Scientist: The target is an arthropod low molecular weight phosphotyrosine protein phosphatase.

Target sequence: MSNTKKKALFICLGNICRSPIAEGVFQKTVNDLNLGDEWEIDSAAIGGWHVGNPPDWRALDTLKKHNVPYNNHARQITAADFNYYDYIFGMDEANMKDLNKRAPKDSKAKLLLFGDFDPQGDRIIRDPYYDSDSKGFEKCYEQSVRCSKGFLEHIQKEEK

Starting minibinder sequence: SEEERLEKLIEEAAKGKIPSKIFKIKGEKAFFEIAHKAFEELPEEKQKEYNAFSKEMYEKLQKDKEGKNAAKILKEMLEFLKKLLQ

The two are predicted to dock like this:
Amino acid sequence: MSNTKKKALFICLGNICRSPIAEGVFQKTVNDLNLGDEWEIDSAAIGGWHVGNPPDWRALDTLKKHNVPYNNHARQITAADFNYYDYIFGMDEANMKDLNKRAPKDSKAKLLLFGDFDPQGDRIIRDPYYDSDSKGFEKCYEQSVRCSKGFLEHIQKEEK
Amino acid sequence: SEEERLEKLIEEAAKGKIPSKIFKIKGEKAFFEIAHKAFEELPEEKQKEYNAFSKEMYEKLQKDKEGKNAAKILKEMLEFLKKLLQ
């Protein structure tokens, strides 16, 4: 039968704050729904200055406090990603602008603002990088939980 | 300049004029702000050199929660970036 997984890529500017949280949360959400074998999930950055770095410690601490495993390191998005992934999620409007500019002419991926799936309507996952504490990371976690569930419900309705 | 400001912060931290944990927060932000602006100007080979070095040093910063070695680490990172920008 078909052996194809659905493939999601989470994007932010540096791939050390928001997109690691979104990636980890989405993976946990599909696992909790017994859909883990149906999804391949990753994250990447628009920019290159953090490539190879682990996430910000505040992101890791937030994930750990919520029992979300995470082992990935920052990488930069490639042209090939636009034809490998079914869904590429940006965190804010700037991410979406950059994704649309970078997408190859033959891109198959759907470029989506992750926050559009938040039932509370909080469409923008703000960049907490310059915060002095972890509150913005906790909000990113909460938004990611709601958006993950909202997106999966959306997909499920379209399938039947 | 942003470089001069970071160098001053590093010097003050080395003299004990700034608590190490506060310096770590400000110093990391300052350094990566400089790196963000400079990275796209580096040739690809130098970008790879920067990324390899930065990975090792950033992991050290992440483990140094109290910032006791942050001034030394960030000074080394800044000097490396400056060399790449020559």
């Amino acid at each position: 039968m078909s052996n194809t997984k659905k493939k999601a890529l989470f994007i932010c500017l540096g791939n050390i704050c928001r997109s690691p949280i979104a990636e980890g949360v989405f993976q946990k959400t599909v696992n909790d729904l017994n859909l883990g074998d149906e999804w391949e999930i990753d994250s990447a950055a628009i920019g290159g200055w953090h490539v190879g770095n682990p996430p910000d410690w505040r992101a890791l601490d937030t994930l750990k406090k919520h029992n979300v495993p995470y082992n990935n390191h920052a990488r930069q998005i490639t042209a090939a990603d636009f034809n490998y992934y079914d869904y590429i999620f940006g965190m804010d409007e700037a991410n979406m602008k950059d994704l649309n500019k970078r997408a190859p002419k033959d891109s198959k991926a759907k470029l989506l603002l992750f926050g559009d799936f938040d039932p509370q309507g909080d469409r923008i996952i703000r960049d907490p990088y310059y915060d002095s504490d972890s509150k913005g990371f906790e909000k990113c976690y909460e938004q990611s939980v709601r958006c993950s569930k909202g997106f999966l419900e959306h997909i499920q309705k379209e399938e039947k | 300049s942003e470089e001069e400001r970071l160098e001053k912060l590093i010097e003050e931290a080395a003299k004990g004029k700034i608590p190490s944990k506060i310096f770590k927060i400000k110093g990391e932000k300052a350094f990566f702000e400089i790196a963000h602006k400079a990275f796209e100007e580096l040739p690809e080979e130098k970008q790879k050199e920067y990324n390899a070095f930065s990975k090792e040093m950033y992991e050290k910063l992440q483990k140094d929660k109290e910032g006791k070695n942050a001034a030394k680490i960030l000074k080394e990172m800044l000097e490396f970036l400056k060399k790449l920008l020559q």

Colleague: All structures and binding changes here are computed predictions, unconfirmed by measurement.

Scientist: Is the binder mutant Phe32→Met predicted to improve on the starting design?

Colleague: No, it is predicted to be a large step backward. Phe32, in the binder's second helix, rests against target His50, and with methionine no reliable bound arrangement emerges. The site may need a flat, rigid ring that a flexible chain cannot replace. Phe32 stays.

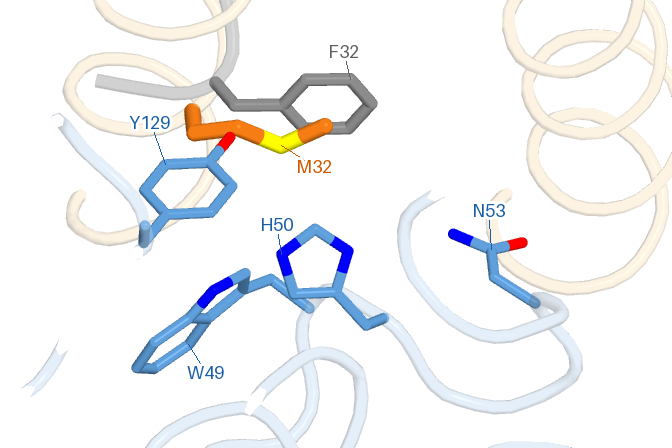
Binder Phe32→Met, with the old side chain gray, the new one orange, and target Trp49, His50, Asn53 and Tyr129 blue. Dashes in these pictures mark polar contacts in a single prediction; the text counts only contacts that most of the models share.

Scientist: Can Lys65→Arg be regarded as beneficial for engaging the target?

Colleague: Yes, it is predicted to be beneficial. Lys65, in a binder loop, has no lasting contact with the target, whereas arginine lies against target Trp57. Its flat guanidinium group suits an aromatic ring, which probably explains the gain. Elsewhere, binder Tyr58 reaches target Ile16, and the backbone of binder Lys55 loses its hydrogen bond to target Asn53. Arg65 is carried forward.

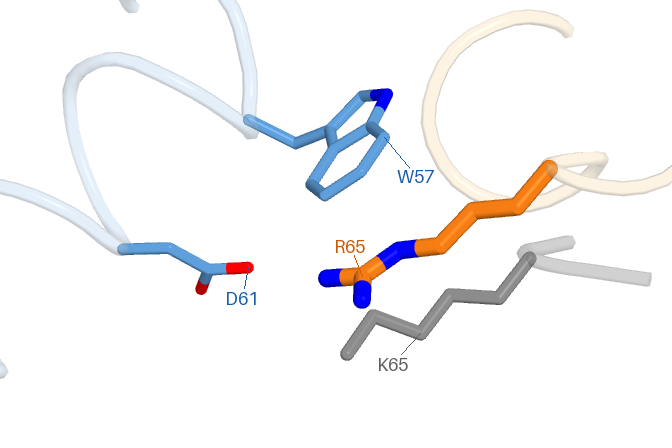
Binder Lys65→Arg with target Trp57 and Asp61.

Scientist: Would Asn51→His strengthen the binder's grip?

Colleague: No, the modelled grip is weaker than in the best design so far. At this position in the third helix, both residues hydrogen-bond to the backbone of target Gly48 and touch target Val51. The mutant even adds a hydrogen bond from binder Glu28 to target Tyr129, and contact between binder Phe32 and target Trp49. The contacts don't explain the loss, and Asn51 stays.

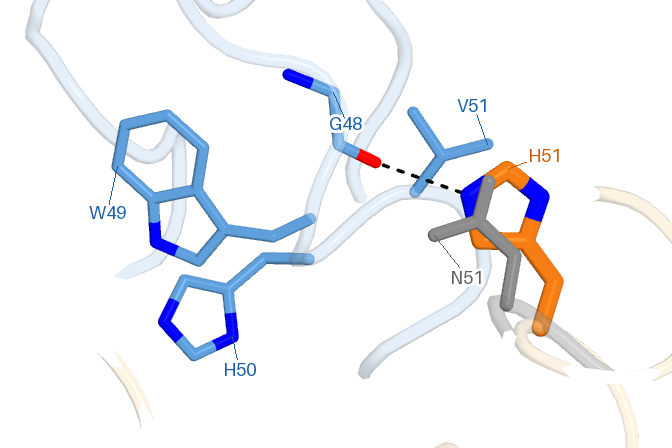
Binder Asn51→His with target Gly48, Trp49, His50 and Val51.

Scientist: Before I put Gln62→Trp on the order sheet, does it hurt binding?

Colleague: Yes, predicted binding suffers badly. Gln62, in the binder's third helix, hydrogen-bonds to the target backbone at Pro55 and Trp57 while nestling against target Asp56 and Trp57. With tryptophan, the binder cannot be placed with confidence. The bulky ring probably cannot fit where the slender amide meets the backbone, so Gln62 is kept.

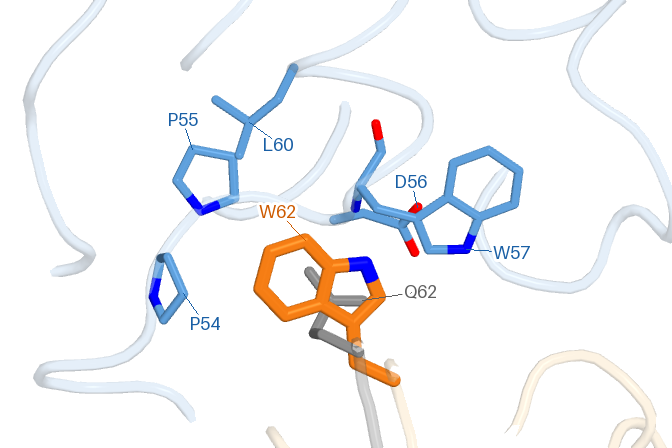
Binder Gln62→Trp with target Pro54, Pro55, Asp56, Trp57 and Leu60.

Scientist: Is Phe39→Lys harmful or helpful to the complex?

Colleague: Very harmful, by prediction. Binder Phe39, in the second helix, covers target Gly48 and Trp49, and the lysine mutant yields no convincing complex. Trading a broad nonpolar face for a charged chain likely removes that packing and puts a charge where water has poor access. Phe39 remains.

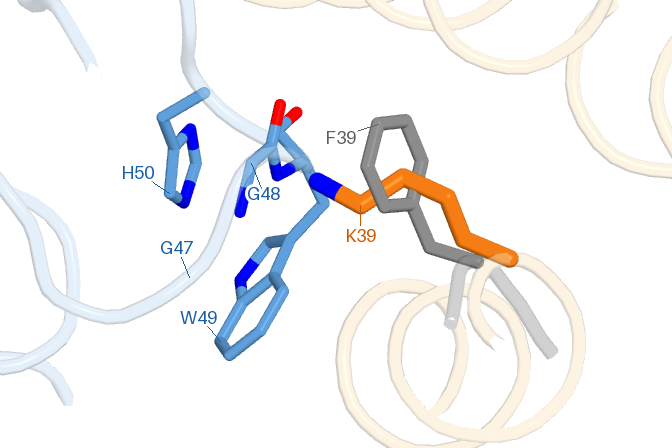
Binder Phe39→Lys, overlaid on the earlier design's pose, with target Gly47, Gly48, Trp49 and His50.

Scientist: Is Lys55→Pro expected to improve on the best design so far?

Colleague: Yes, an improvement is expected. Both residues touch target Gly52 from the third helix. With proline, binder Ser54 gains a hydrogen bond to target Asn53, while binder Tyr58 leaves target Ile16 and binder Glu59 leaves target Pro54. Proline often disrupts helices, but here its constrained backbone may position the neighbouring serine favorably. Pro55 joins Arg65 in the binder.

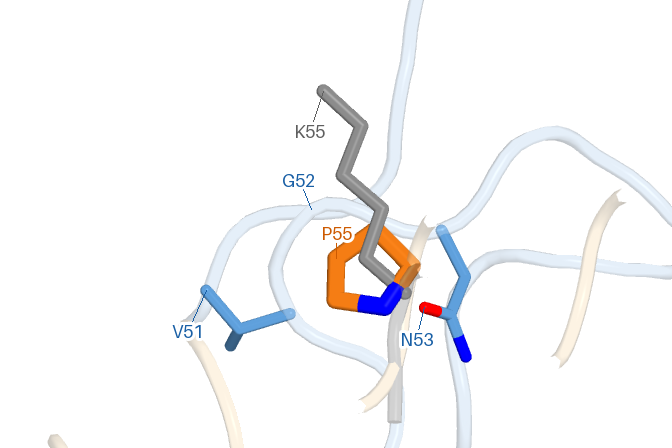
Binder Lys55→Pro with target Val51, Gly52 and Asn53.

Scientist: Does Phe39→Pro count as beneficial for engagement?

Colleague: No, it is computed to be highly detrimental. The ring that lay over target Gly48 and Trp49 is gone, and no dependable binding mode is found. Proline may also distort the second helix, but since lysine fails too, losing the aromatic surface is the likelier common cause. The substitution is dropped.

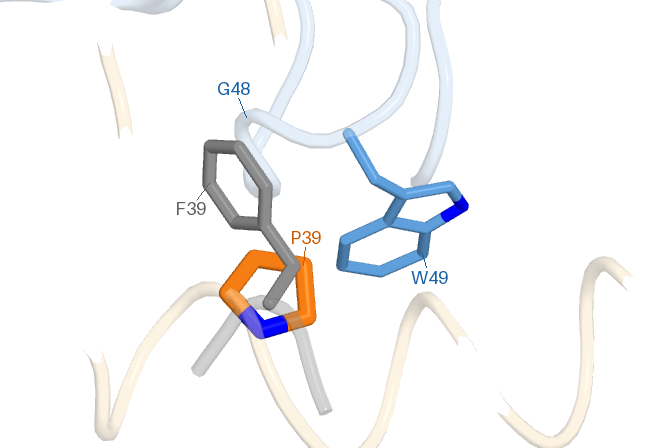
Binder Phe39→Pro, overlaid on the earlier design's pose, with target Gly48 and Trp49.

Scientist: Would Gln62→His tighten the hold on the target?

Colleague: No, it greatly weakens the predicted hold. In the best design so far, binder Gln62 hydrogen-bonds to the backbone of target Trp57. Histidine keeps that bond and also leans against Trp57, so the contacts don't account for the drop. Perhaps its shorter, stiffer side chain makes the bond with poorer geometry. Glutamine stays.

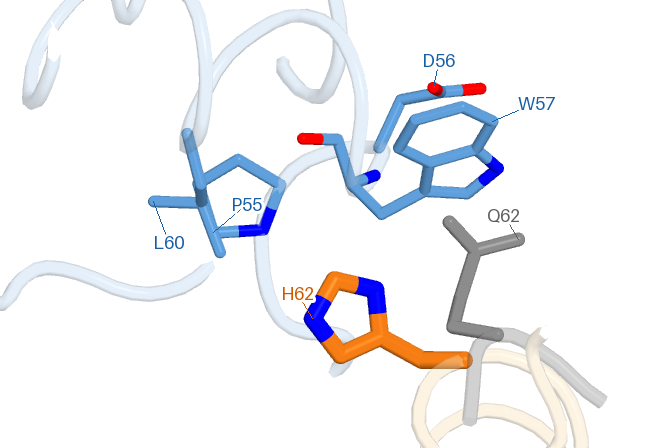
Binder Gln62→His with target Pro55, Asp56, Trp57 and Leu60.

Scientist: Before I order His36→Ile, does it hurt binding?

Colleague: Yes, binding is expected to suffer severely. Binder His36 sits against target Trp49 from the second helix, and with isoleucine the binder's placement becomes uncertain. A nonpolar residue might seem a natural partner for tryptophan, but this one branches close to the backbone and may fit poorly, or the site may want polarity. Isoleucine is not kept.

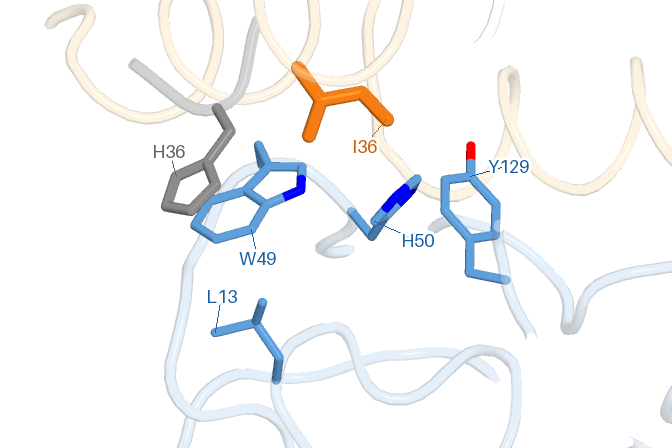
Binder His36→Ile, overlaid on the earlier design's pose, with target Leu13, Trp49, His50 and Tyr129.

Scientist: Is Arg65→Val helpful or harmful?

Colleague: It is predicted to be very harmful. Arginine reaches target Trp57 from the binder loop, while valine makes no persistent contact. Binder Phe32 also parts from target Tyr129. New hydrogen bonds to the target backbone, from binder Lys29 to Tyr130 and binder Gln62 to Pro55, don't compensate. Neither lysine nor valine engages Trp57, which suggests that this contact is what makes arginine valuable. Arg65 stays.

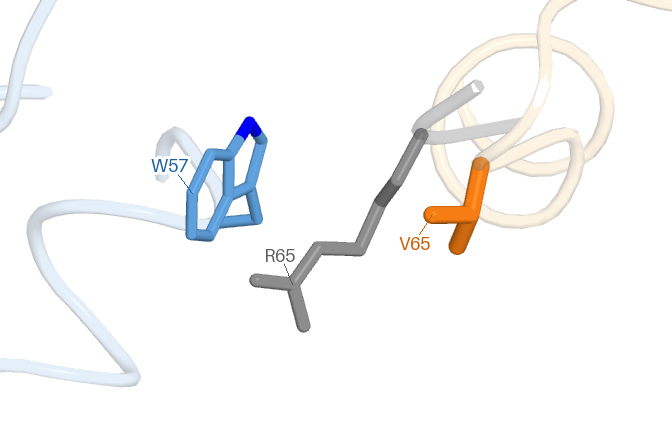
Binder Arg65→Val with target Trp57.

Scientist: Is Ile25→Val an improvement on the best design so far?

Colleague: No, the two are predicted to be roughly equal. Either side chain touches target Ser132 from the second helix, and in the mutant binder Gln62 also meets target Asp56. Isoleucine's extra carbon seems to matter little, and Ile25 is retained.

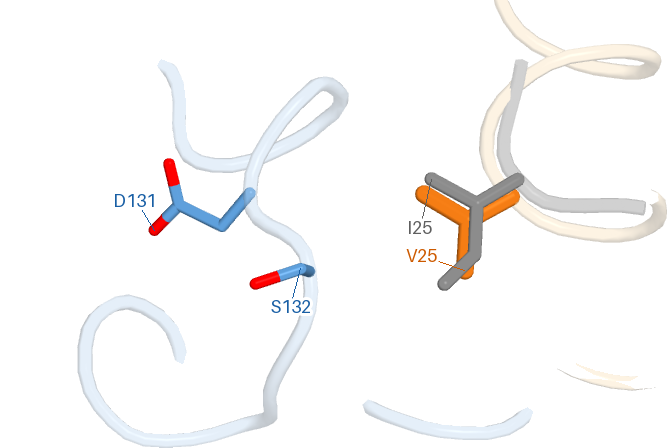
Binder Ile25→Val with target Asp131 and Ser132.

Scientist: Can the binder substitution Pro55→Glu be considered beneficial?

Colleague: No, it is modelled as strongly detrimental. Glutamate still touches target Gly52, its backbone hydrogen-bonds to target Asn53, and binder Tyr58 regains target Ile16. However, binder Phe32 loses target Tyr129, and binder Gln62 loses its bond to the backbone of target Trp57. Proline outperforms both lysine and glutamate, possibly because it shapes how the third helix sits, and it is kept.

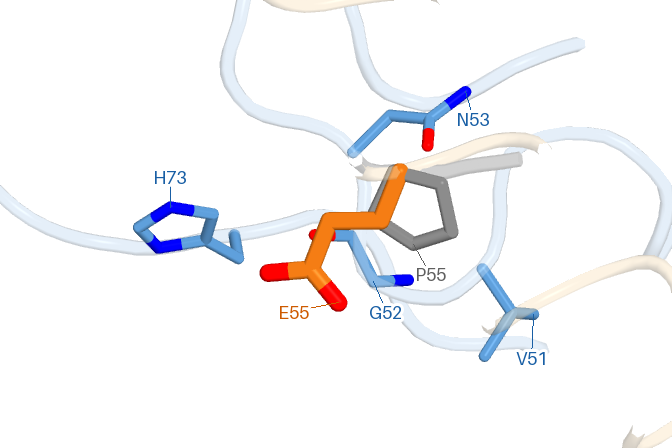
Binder Pro55→Glu with target Val51, Gly52, Asn53 and His73.

Scientist: Would His36→Glu strengthen the grip?

Colleague: Yes, it strengthens predicted binding. Glutamate lies against target Trp49 as histidine does, and no other contacts change, so the reason is unclear. Given the isoleucine result, the site may prefer a polar-tipped side chain that is unbranched near the backbone. Glutamate also suits helices. Glu36 is carried forward.

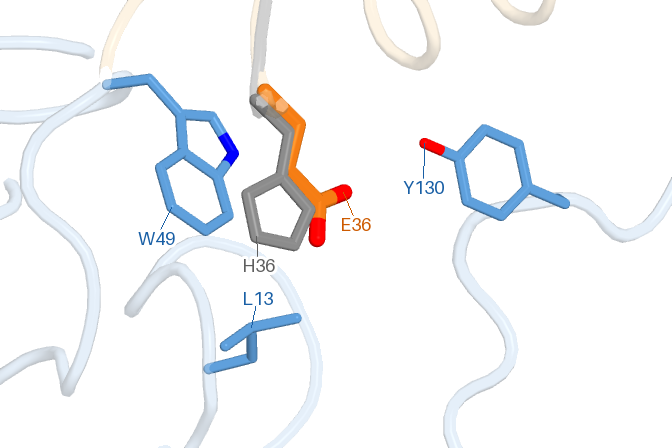
Binder His36→Glu with target Leu13, Trp49 and Tyr130.

Scientist: Before Asn51→Gln goes on the order sheet, does it hurt binding?

Colleague: No, it is predicted to be essentially neutral. The longer amide preserves the hydrogen bond to the backbone of target Gly48 and the contact with target Val51, although binder Gln62 no longer rests against target Trp57. This position appears to accept either amide more readily than a histidine ring. Asn51 stays.

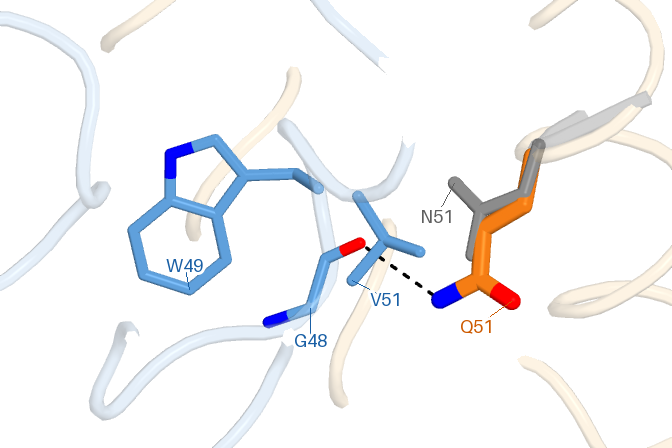
Binder Asn51→Gln with target Gly48, Trp49 and Val51.

Scientist: Does Gln62→Lys harm or help the complex?

Colleague: It does great harm in the prediction. Lysine still lies against target Trp57 but lacks glutamine's hydrogen bond to that residue's backbone. An amide can both donate and accept hydrogen bonds, whereas lysine's charged tip only donates. Since histidine keeps the bond and still fares badly, glutamine's shape probably matters too. Gln62 is retained.

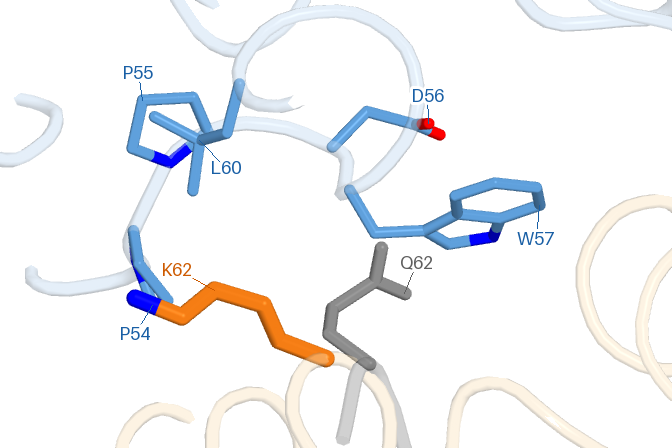
Binder Gln62→Lys with target Pro54, Pro55, Asp56, Trp57 and Leu60.

Scientist: Which design is best overall?

Colleague: His36→Glu/Lys55→Pro/Lys65→Arg, which has a confidently modelled interface and is predicted to bind far better than the starting design.

Final sequence: SEEERLEKLIEEAAKGKIPSKIFKIKGEKAFFEIAEKAFEELPEEKQKEYNAFSPEMYEKLQKDREGKNAAKILKEMLEFLKKLLQ

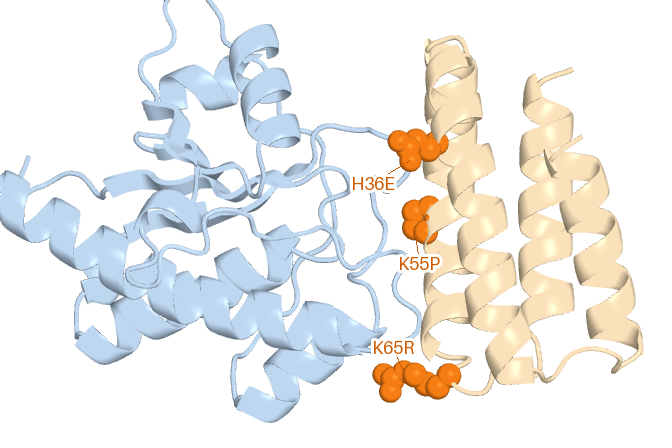
The whole final complex, with the target pale blue, the binder pale orange and the His36→Glu/Lys55→Pro/Lys65→Arg side chains as orange spheres.

Scientist: What does this target want from a binder?

Colleague: The predictions favor covering the target's mostly loop stretch from Gly48 to Trp57, with further contact at Tyr129 and Tyr130. On the binder's second helix, they favor aromatic rings, Phe32 against target His50 and Tyr129 and Phe39 against target Gly48 and Trp49, with polar Glu36 beside that tryptophan. On the third helix, they favor an amide at 51 for the backbone of target Gly48, proline at 55 against target Gly52, and glutamine at 62 for the backbone of target Trp57. In the binder loop, Arg65 offers Trp57 a long side chain with a flat tip. Binder position 25 accepts isoleucine or valine.

For the binder, the predictions argue against giving up either phenylalanine, replacing Gln62 with a ring or lysine, and using isoleucine at 36, histidine at 51, glutamate at 55 or valine at 65. Added contacts alone are a poor guide, since a mutant can gain them and still lose predicted binding.